A nanobody against a YokE-like PH domain protein

A loop proline is the landmark of this site on the YokE-like PH domain-containing protein from Lactobacillales. Aromatic side chains of the starting nanobody gather around its ring, and a nearby target helix offers both polar and nonpolar groups.

The target sequence, possibly one domain of the protein: MDLDNLSDNEVKNLIKSLKNPTRLFAIEDINAQISTMFGNIDIDKTMIGVIDNIEYTLHIFRGKREANRYSINLRFTNKYHQLIRLDIGSNHTNPDNTQIIGDHIHFYSNKFPKRDCVAYPINVTDFPNVSNIIDAFNQFTLYTNIIE

The starting nanobody: QVQLVESGGGVVQTGDSLMLSCTVSGHISRRYILGWFRQTPRKQREFVAAIWAVGTTTIYGNSVKGRFTVSRDNAKNMVYLRMNSLKPEDTAVYFCAVADYSTWRDIREENVLYWGQGTQVTVSS

The two are predicted to dock like this:
């Protein structure tokens, strides 16, 4: 599998593939950490795909003064390409000049040198409530199949 | 397999407060929404309130918003419904219920995965 040139099907399979955190952290421990942080959040946690044996880094970010603007992404630890990124409280302009107004999600695409430059509106079936970072984080871990 | 047992029902006066409890036995999936429906005779069960098994999201029916509070205690596997400012219209059998989080925007009776047996609440004038 070439992480520099994934097909759309490979991307879908890697997003849904079971992932095991590399430390003895439960999802509950990350929830507690987010709930107790004041101001900015900048958390990285590593995990291993159970079947693919790929190392991923989960990144959770919120700026100091922007409680309603945050991002959650899963990237390949060694290649730095983002597999998936959820962006809340910001707009995005796609390479074809279309705008996504408001909350959006990026998926890896091999059609561009920057694999994460294409965004879509959030599917509310997959992410029913992204009004706060705790709920968005938990839905993200369900969507990306991270072991609880 | 999830089992739900309600408690705390009874007879109270208009304006009183009452707290219902639901003991949840079995595995509680992170995908679950835990909550309450109520039923008066000859009517379908009405959604009252729910809370996600993880996170902070709560959902209230319009008739109870501002008066009722749903909460959970994961250590005790309990779900609670605190009912304030009770009215005679709140008289019903209250059921503890579990649904999948994908039904969050429109929780209906047919989407419920597990039901409790129900507990009677009667609000006198």
């Amino acid at each position: 599998m070439d992480l520099d040139n994934l097909s759309d099907n490979e991307v879908k399979n890697l997003i849904k593939s079971l992932k095991n955190p590399t430390r003895l952290f439960a999802i509950e421990d990350i929830n507690a950490q987010i709930s107790t942080m004041f101001g900015n959040i900048d958390i990285d946690k590593t995990m291993i795909g159970v079947i693919d044996n790929i190392e991923y880094t989960l990144h959770i970010f919120r700026g100091k003064r922007e409680a309603n603007r945050y991002s959650i992404n899963l990237r390949f630890t060694n290649k730095y390409h983002q597999l998936i990124r959820l962006d809340i409280g910001s707009n995005h302009t796609n390479p074809d000049n279309t705008q996504i107004i408001g909350d959006h999600i990026h998926f890896y695409s091999n059609k561009f040198p920057k694999r994460d430059c294409v965004a879509y509106p959030i599917n509310v079936t997959d992410f029913p409530n992204v009004s706060n970072i705790i709920d968005a984080f938990n839905q993200f871990t369900l969507y990306t199949n991270i072991i609880e | 397999q999830v089992q739900l047992v309600e408690s705390g029902g009874g007879v109270v006066q208009t304006g009183d407060s009452l707290m219902l409890s639901c003991t949840v036995s079995g595995h509680i999936s992170r995908r679950y929404i835990l909550g309450w429906f109520r039923q008066t005779p000859r009517k379908q069960r009405e959604f009252v309130a729910a809370i996600w098994a993880v996170g902070t999201t709560t959902i209230y029916g319009n008739s109870v918003k501002g008066r009722f509070t749903v909460s959970r205690d994961n250590a005790k596997n309990m779900v609670y419904l605190r009912m304030n400012s009770l009215k005679p219209e709140d008289t019903a059998v209250y059921f503890c219920a579990v649904a999948d989080y994908s039904t969050w925007r429109d929780i209906r009776e047919e989407n419920v995965l597990y039901w409790g047996q129900g507990t009677q609440v009667t609000v006198s004038s």

Numbering runs sequentially along each chain and follows no antibody scheme. The proline is the target's P128. The binder meets the site through R30 in CDR1, W52, V54, T56 and T57 in CDR2, and Y101, W104 and R105 in CDR3. Every structure and change in binding here comes from computation, not measurement. Each mutant is made from and compared with the incumbent, the best design so far.

Mutant 1. The binder takes G55→D in CDR2 and Y101→D in CDR3. G55 grazes the target's D135 and N138, while Y101 lies against P128 and L142. Predicted affinity is much lower, and the starting design stays. The mutant cannot be placed reliably on the target. Losing the aromatic ring could be responsible, as could putting a negative charge beside target D135.

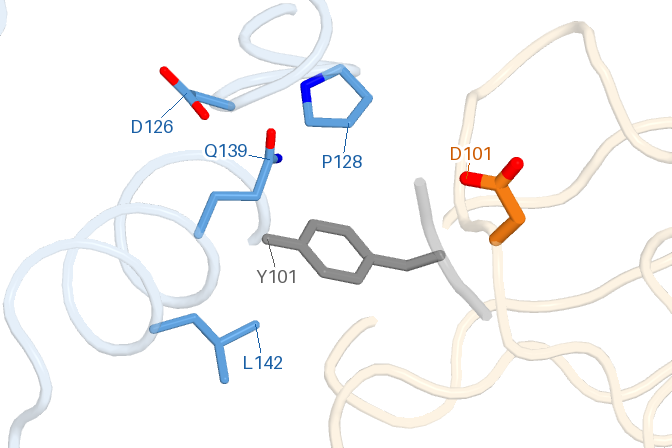
Y101→D is overlaid on the incumbent's pose near target D126, P128, Q139 and L142, with the old side chain gray, the new one orange and target residues blue. Throughout, dashed lines are the polar contacts of just the one model drawn; the text follows the consensus of the predictions, so the two can differ.

Mutant 2. W104→R replaces a CDR3 tryptophan that rests on the target's P128 and N129. The substitution is predicted to diminish binding greatly and is dropped. No dependable binding geometry emerges. A flexible, charged arginine is probably a poor substitute for a broad indole against this loop.

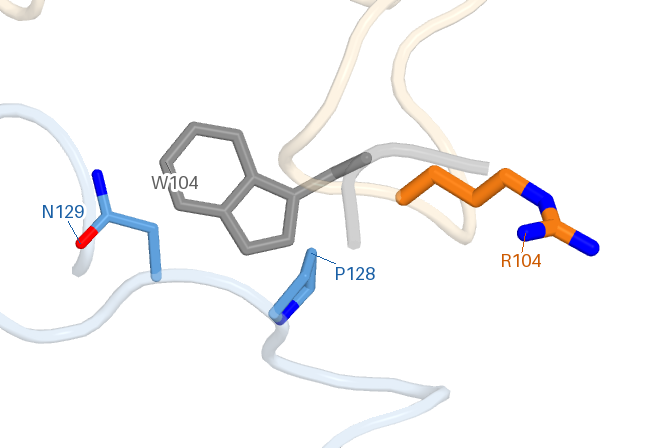
W104→R is shown beside target P128 and N129.

Mutant 3. Y101→L and R105→V both alter CDR3, where Y101 contacts target P128 and L142 and R105 hydrogen-bonds to the backbone of P128. Predicted binding is far weaker, so neither is kept. The new contacts are uncertain. Leucine lacks a flat ring and valine's side chain cannot hydrogen-bond, and either loss might matter.

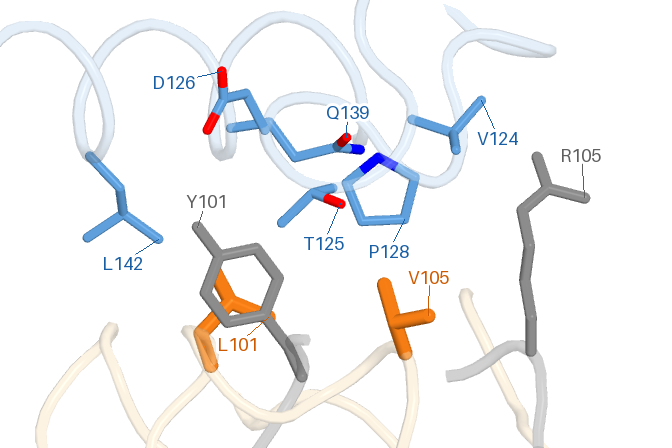
Y101→L and R105→V appear with target V124, T125, D126, P128, Q139 and L142.

Mutant 4. T57→H changes a CDR2 threonine that hydrogen-bonds to target N129 and D135, with a backbone hydrogen bond to D135 as well. This mutant is expected to be a weaker binder, and the incumbent stands. Its placement is unresolved, but histidine's polar ring may fit poorly where the small hydroxyl sits.

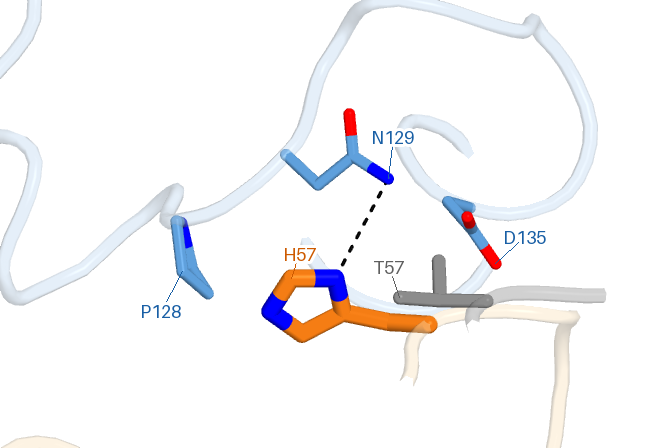
T57→H is drawn among target P128, N129 and D135.

Mutant 5. Y101→W enlarges the binder's ring against target P128 and L142. Predicted affinity is lower, and tyrosine stays. There is no trustworthy model of the new contacts. Aromatic character alone seems insufficient here, so tyrosine's size or hydroxyl may count too.

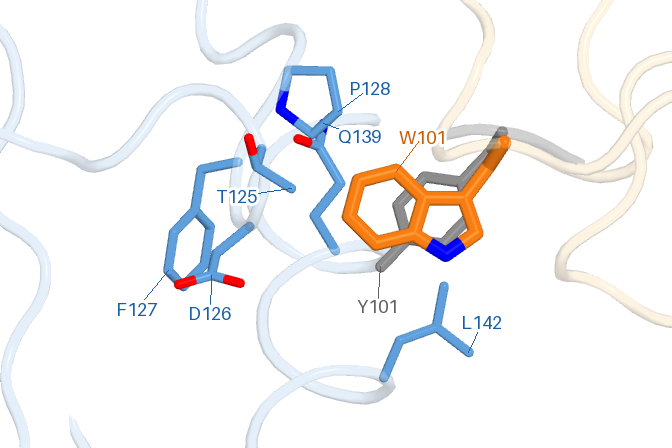
Y101→W is superimposed on the incumbent's pose near target D126, F127, P128 and L142.

Mutant 6. V54→N puts an amide in place of the CDR2 valine that leans on target N138. It is predicted to destabilize the complex severely and is discarded. The binder finds no convincing orientation. Valine's compact, branched shape may support the contact or the loop, even though its partner is polar.

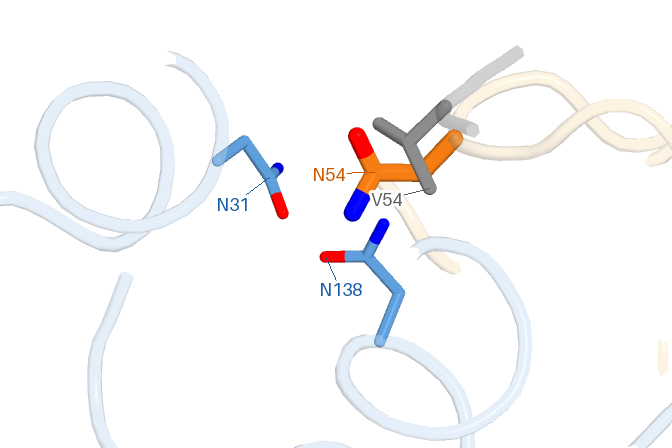
V54→N is shown with the target's N31 and N138.

Mutant 7. G55→L and T57→L bring leucines into CDR2. G55 only skims target D135 and N138, while T57 hydrogen-bonds to N129 and D135. The pair is predicted to boost binding, and this mutant becomes the incumbent. L55 now lies against target D135 and Q139, and L57 against P128 and N129. Elsewhere in the binder, R30 gains a hydrogen bond and V54 a backbone hydrogen bond to target N138, W104 reaches target T125, and W52 loses target Q139. Added packing plausibly outweighs threonine's lost bonds, though neither leucine can take the credit alone.

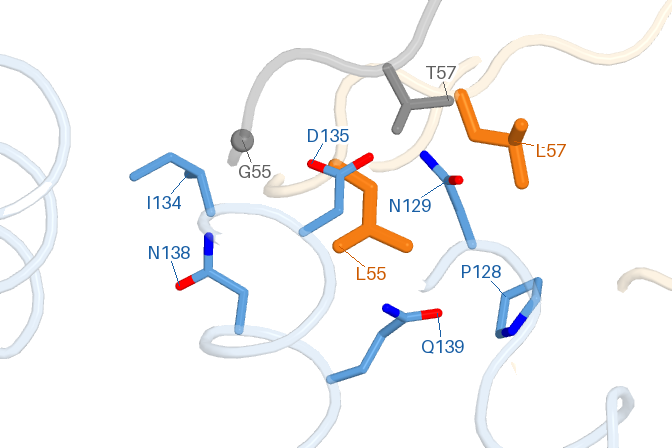
G55→L and T57→L appear among target P128, N129, D135, N138 and Q139.

Mutant 8. L55→G comes with E110→S in CDR3. L55 contacts target D135 and Q139, whereas E110 has no lasting partner on the target. Predicted binding is weaker, and the incumbent holds. G55 merely brushes target I134, D135 and N138, the binder's V54 loses its backbone bond to N138, and S110 makes no consistent contact. The missing leucine is the likelier cause, although an effect of S110 cannot be excluded.

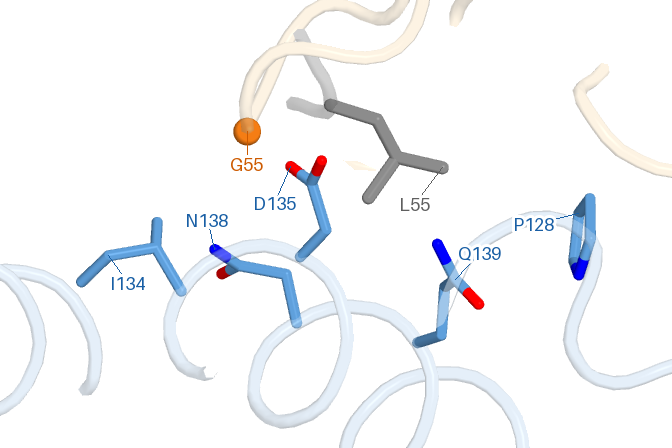
L55→G is drawn with target P128, I134, D135, N138 and Q139.

Mutant 9. R30→K exchanges one positive CDR1 side chain for another. The arginine lies along target I27 and L142 and hydrogen-bonds to N138 and T141. The exchange is predicted to diminish binding, so R30 remains. Lysine keeps T141 and L142, contacts target E148, and forms backbone-involving hydrogen bonds with I146 and E148, but gives up I27 and N138. Arginine's broad guanidinium group apparently supplies something that charge alone does not.

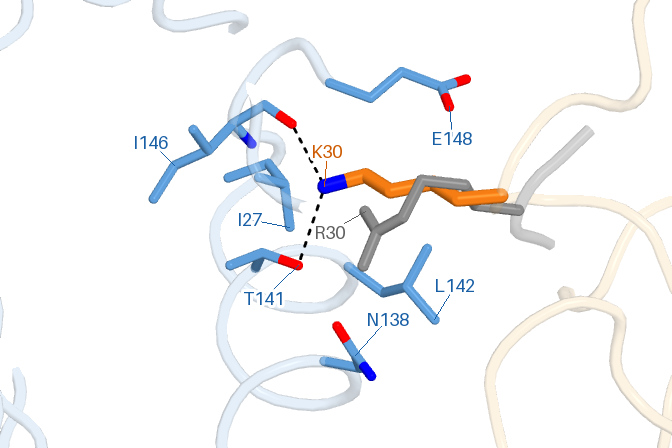
R30→K is shown amid target I27, N138, T141, L142, I146 and E148.

Mutant 10. R31→L in CDR1 accompanies T56→R in CDR2. R31 has only glancing contact with target L142, while T56 nestles against D135 with side-chain and backbone hydrogen bonds. The mutant is expected to be a much weaker binder and is set aside. Its contacts cannot be assigned with confidence. Disturbing the bonds to D135 is one possible cause, but the substitutions are not separated here.

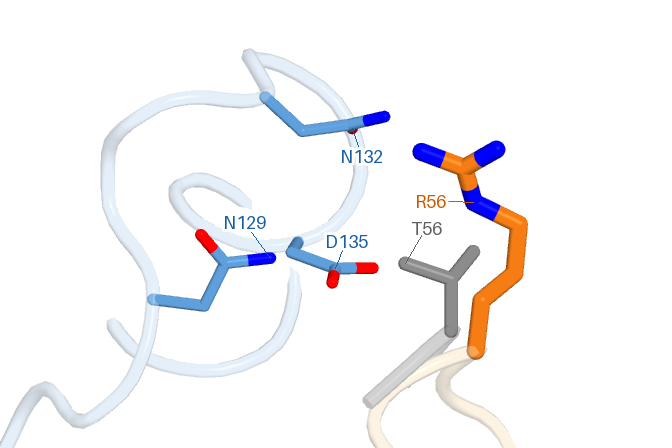
T56→R is laid onto the incumbent's pose beside target N129, N132 and D135.

Mutant 11. H27→Y changes a CDR1 residue with no persistent target contact. Predicted affinity is essentially unchanged, and the incumbent keeps H27. Tyrosine finds no steady partner either, which suggests that this position lies outside the working interface.

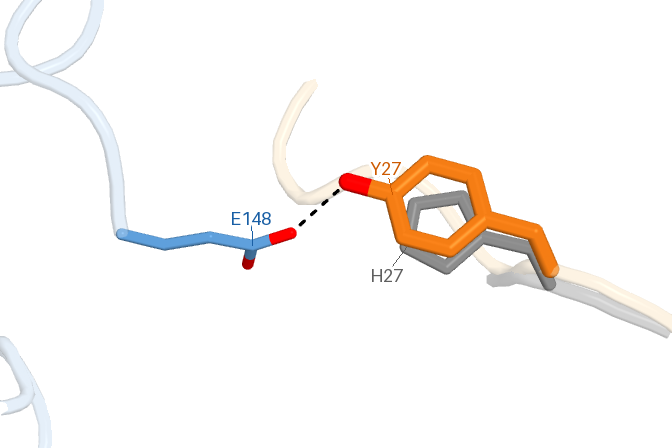
H27→Y is pictured with target E148.

Mutant 12. W52→F puts a smaller aromatic ring where CDR2 meets target P128. The substitution is predicted to stabilize the complex and joins L55 and L57 in a new incumbent. F52 still rests on P128, while the binder's Y101 gains contact with target D126 and W104 hydrogen-bonds to the backbone of target V124. The smaller ring may let CDR3 settle closer to the target loop.

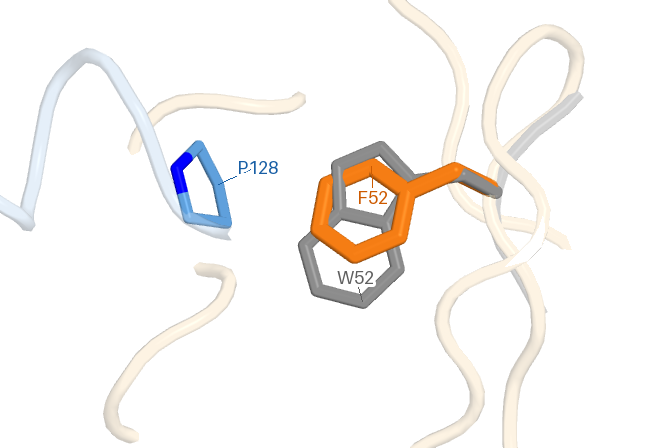
W52→F is shown against target P128.

Mutant 13. R31→L is paired with L55→P. The binder's R31 grazes target L142, and L55 sits against D135 and Q139. Predicted affinity is far lower, and both are dropped. No reliable arrangement of the complex is found. Proline restricts the backbone and might distort CDR2, though losing R31 may also contribute.

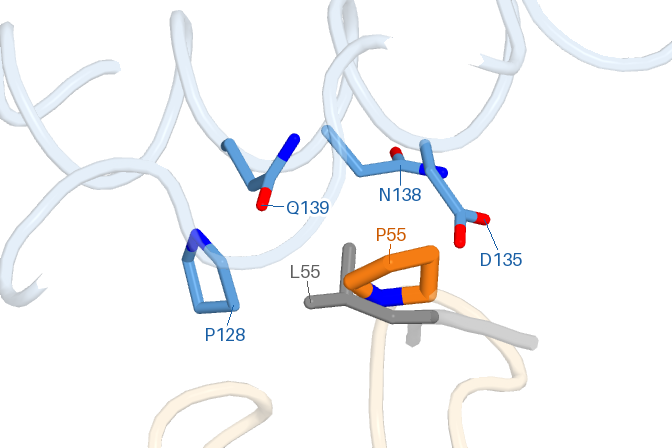
L55→P is overlaid on the incumbent's pose near target P128, D135, N138 and Q139.

Mutant 14. Y101→S and S102→M change neighbors in CDR3. Y101 touches target D126, P128 and L142 and hydrogen-bonds to the D126 backbone, while S102 just reaches T125. Together they are predicted to destabilize the complex greatly, leaving the incumbent in place. S101 holds no steady contact, and M102 still only skims T125. Loss of tyrosine is the likely cause, in keeping with every other replacement at 101.

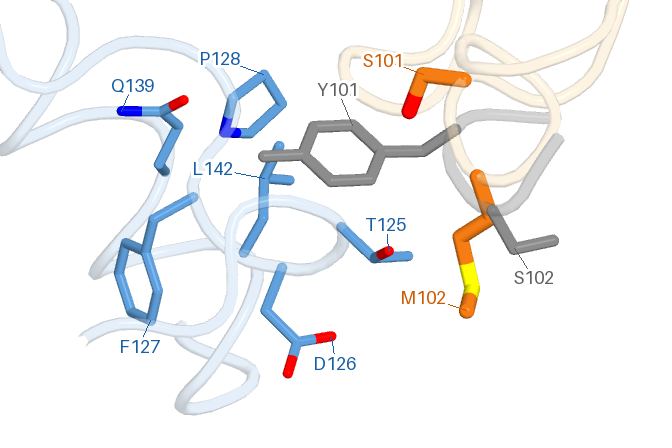
Y101→S and S102→M appear with target T125, D126, P128 and L142.

Mutant 15. R31→T shortens the CDR1 side chain that lightly touches target L142 and removes its charge. Predicted binding is weaker, so arginine stays. Threonine makes the same marginal contact, and the contacts therefore do not explain the result.

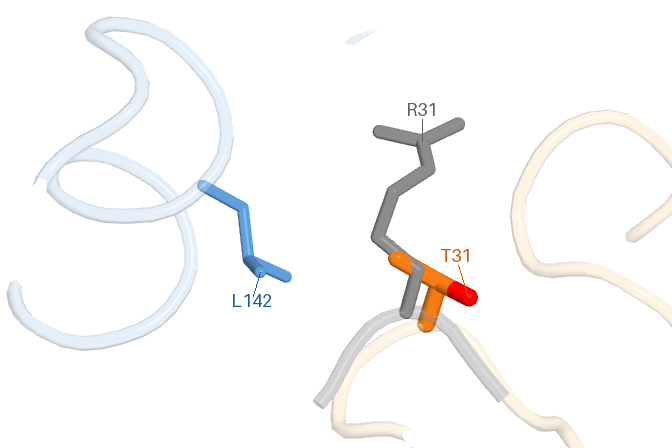
R31→T is drawn beside target L142.

Mutant 16. L55→G, now alone, removes the binder side chain lying against target D135 and Q139. This is predicted to diminish binding sharply, and L55 is retained. Glycine scarcely reaches D135 and N138. The binder's V54 loses its backbone bond to target N138, F52 leaves P128, and R30 loses L142 while gaining a bond to the backbone of target I146. With its effect isolated, leucine appears to brace the surrounding interface as well as make its own contacts.

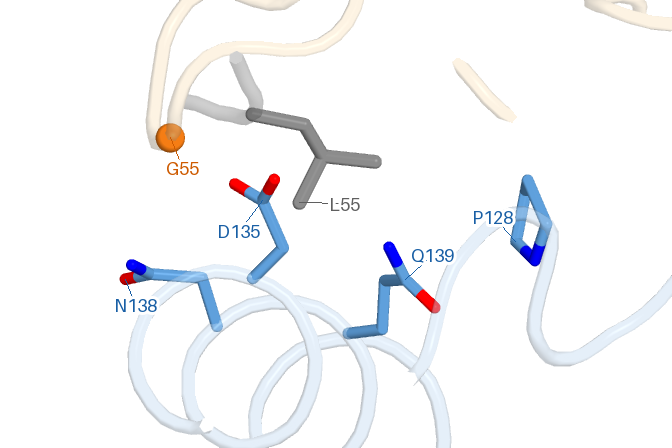
L55→G is shown near target P128, D135, N138 and Q139.

Mutant 17. T56→R, by itself, replaces the CDR2 threonine that contacts and hydrogen-bonds to target D135. Predicted affinity is much lower, and T56 stays. Arginine preserves the packing and the backbone bond, but loses the side-chain hydrogen bond and forms no salt bridge. A short, well-placed hydroxyl seems to suit this aspartate better than a long side chain of opposite charge.

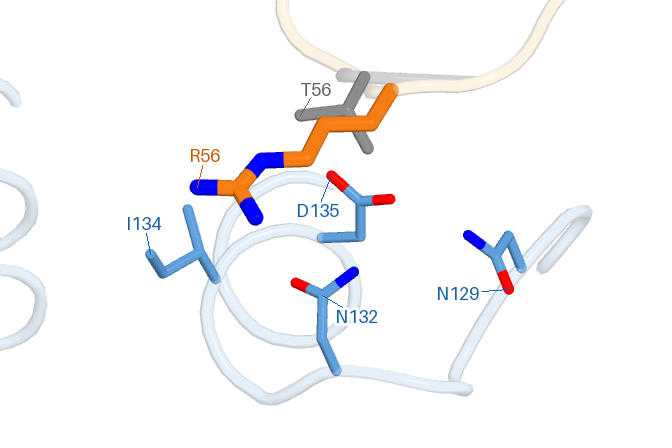
T56→R appears among target N129, N132, I134 and D135.

Mutant 18. R31→P places proline at the CDR1 position that brushes target L142. The mutant is expected to be a far weaker binder and is not kept. Its position on the target is uncertain. Proline may bend the loop that presents R30, although that would not account for threonine's result at 31.

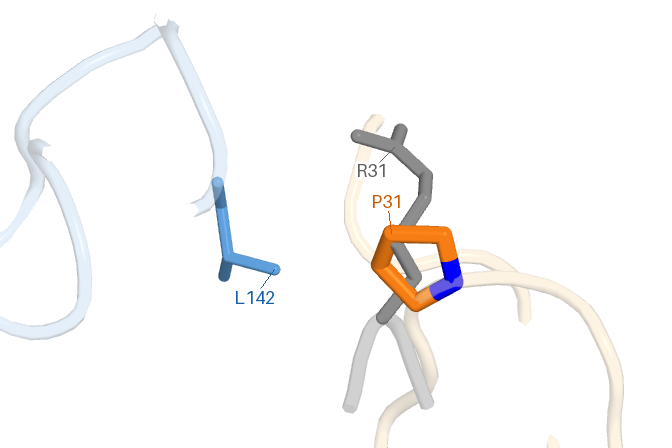
R31→P is superimposed on the incumbent's pose beside target L142.

The best design overall is mutant 12, which carries G55→L, T57→L and W52→F. Its predicted binding is much stronger than that of the starting nanobody, and its interface is modelled with moderate confidence.

The final sequence: QVQLVESGGGVVQTGDSLMLSCTVSGHISRRYILGWFRQTPRKQREFVAAIFAVLTLTIYGNSVKGRFTVSRDNAKNMVYLRMNSLKPEDTAVYFCAVADYSTWRDIREENVLYWGQGTQVTVSS

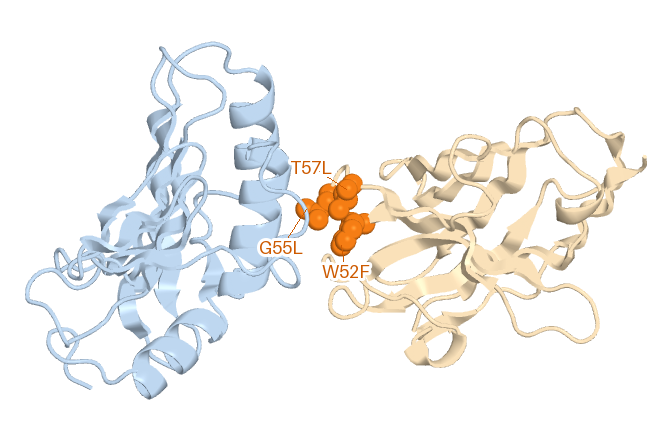
The whole final complex shows the target in pale blue and the binder in pale orange, with the changed side chains F52, L55 and L57 as orange spheres.

The predictions favor a binder that surrounds target P128 with aromatic and nonpolar side chains: phenylalanine over tryptophan at 52, tyrosine at 101 and tryptophan at 104. Leucine at 57 joins this group, though its benefit is seen only together with L55. In the final model, the binder's Y101, W104 and R105 also hydrogen-bond along the target loop from V124 to D126.

Along the target helix, they favor valine at binder position 54 beside N138, leucine at 55 against D135 and Q139, and threonine at 56 bonded to D135. Arginine is preferred at 30, where it spans target I27, N138, T141 and L142 and forms a salt bridge with E148 in the final model. It is also preferred at 31, for reasons the contacts leave open.

The predictions argue against emptying position 55, replacing Y101 or W104, and putting asparagine at 54, histidine at 57 or proline at 31. They also caution against choosing by charge alone, since lysine at 30 and arginine at 56 both lower predicted affinity despite having acidic target residues nearby.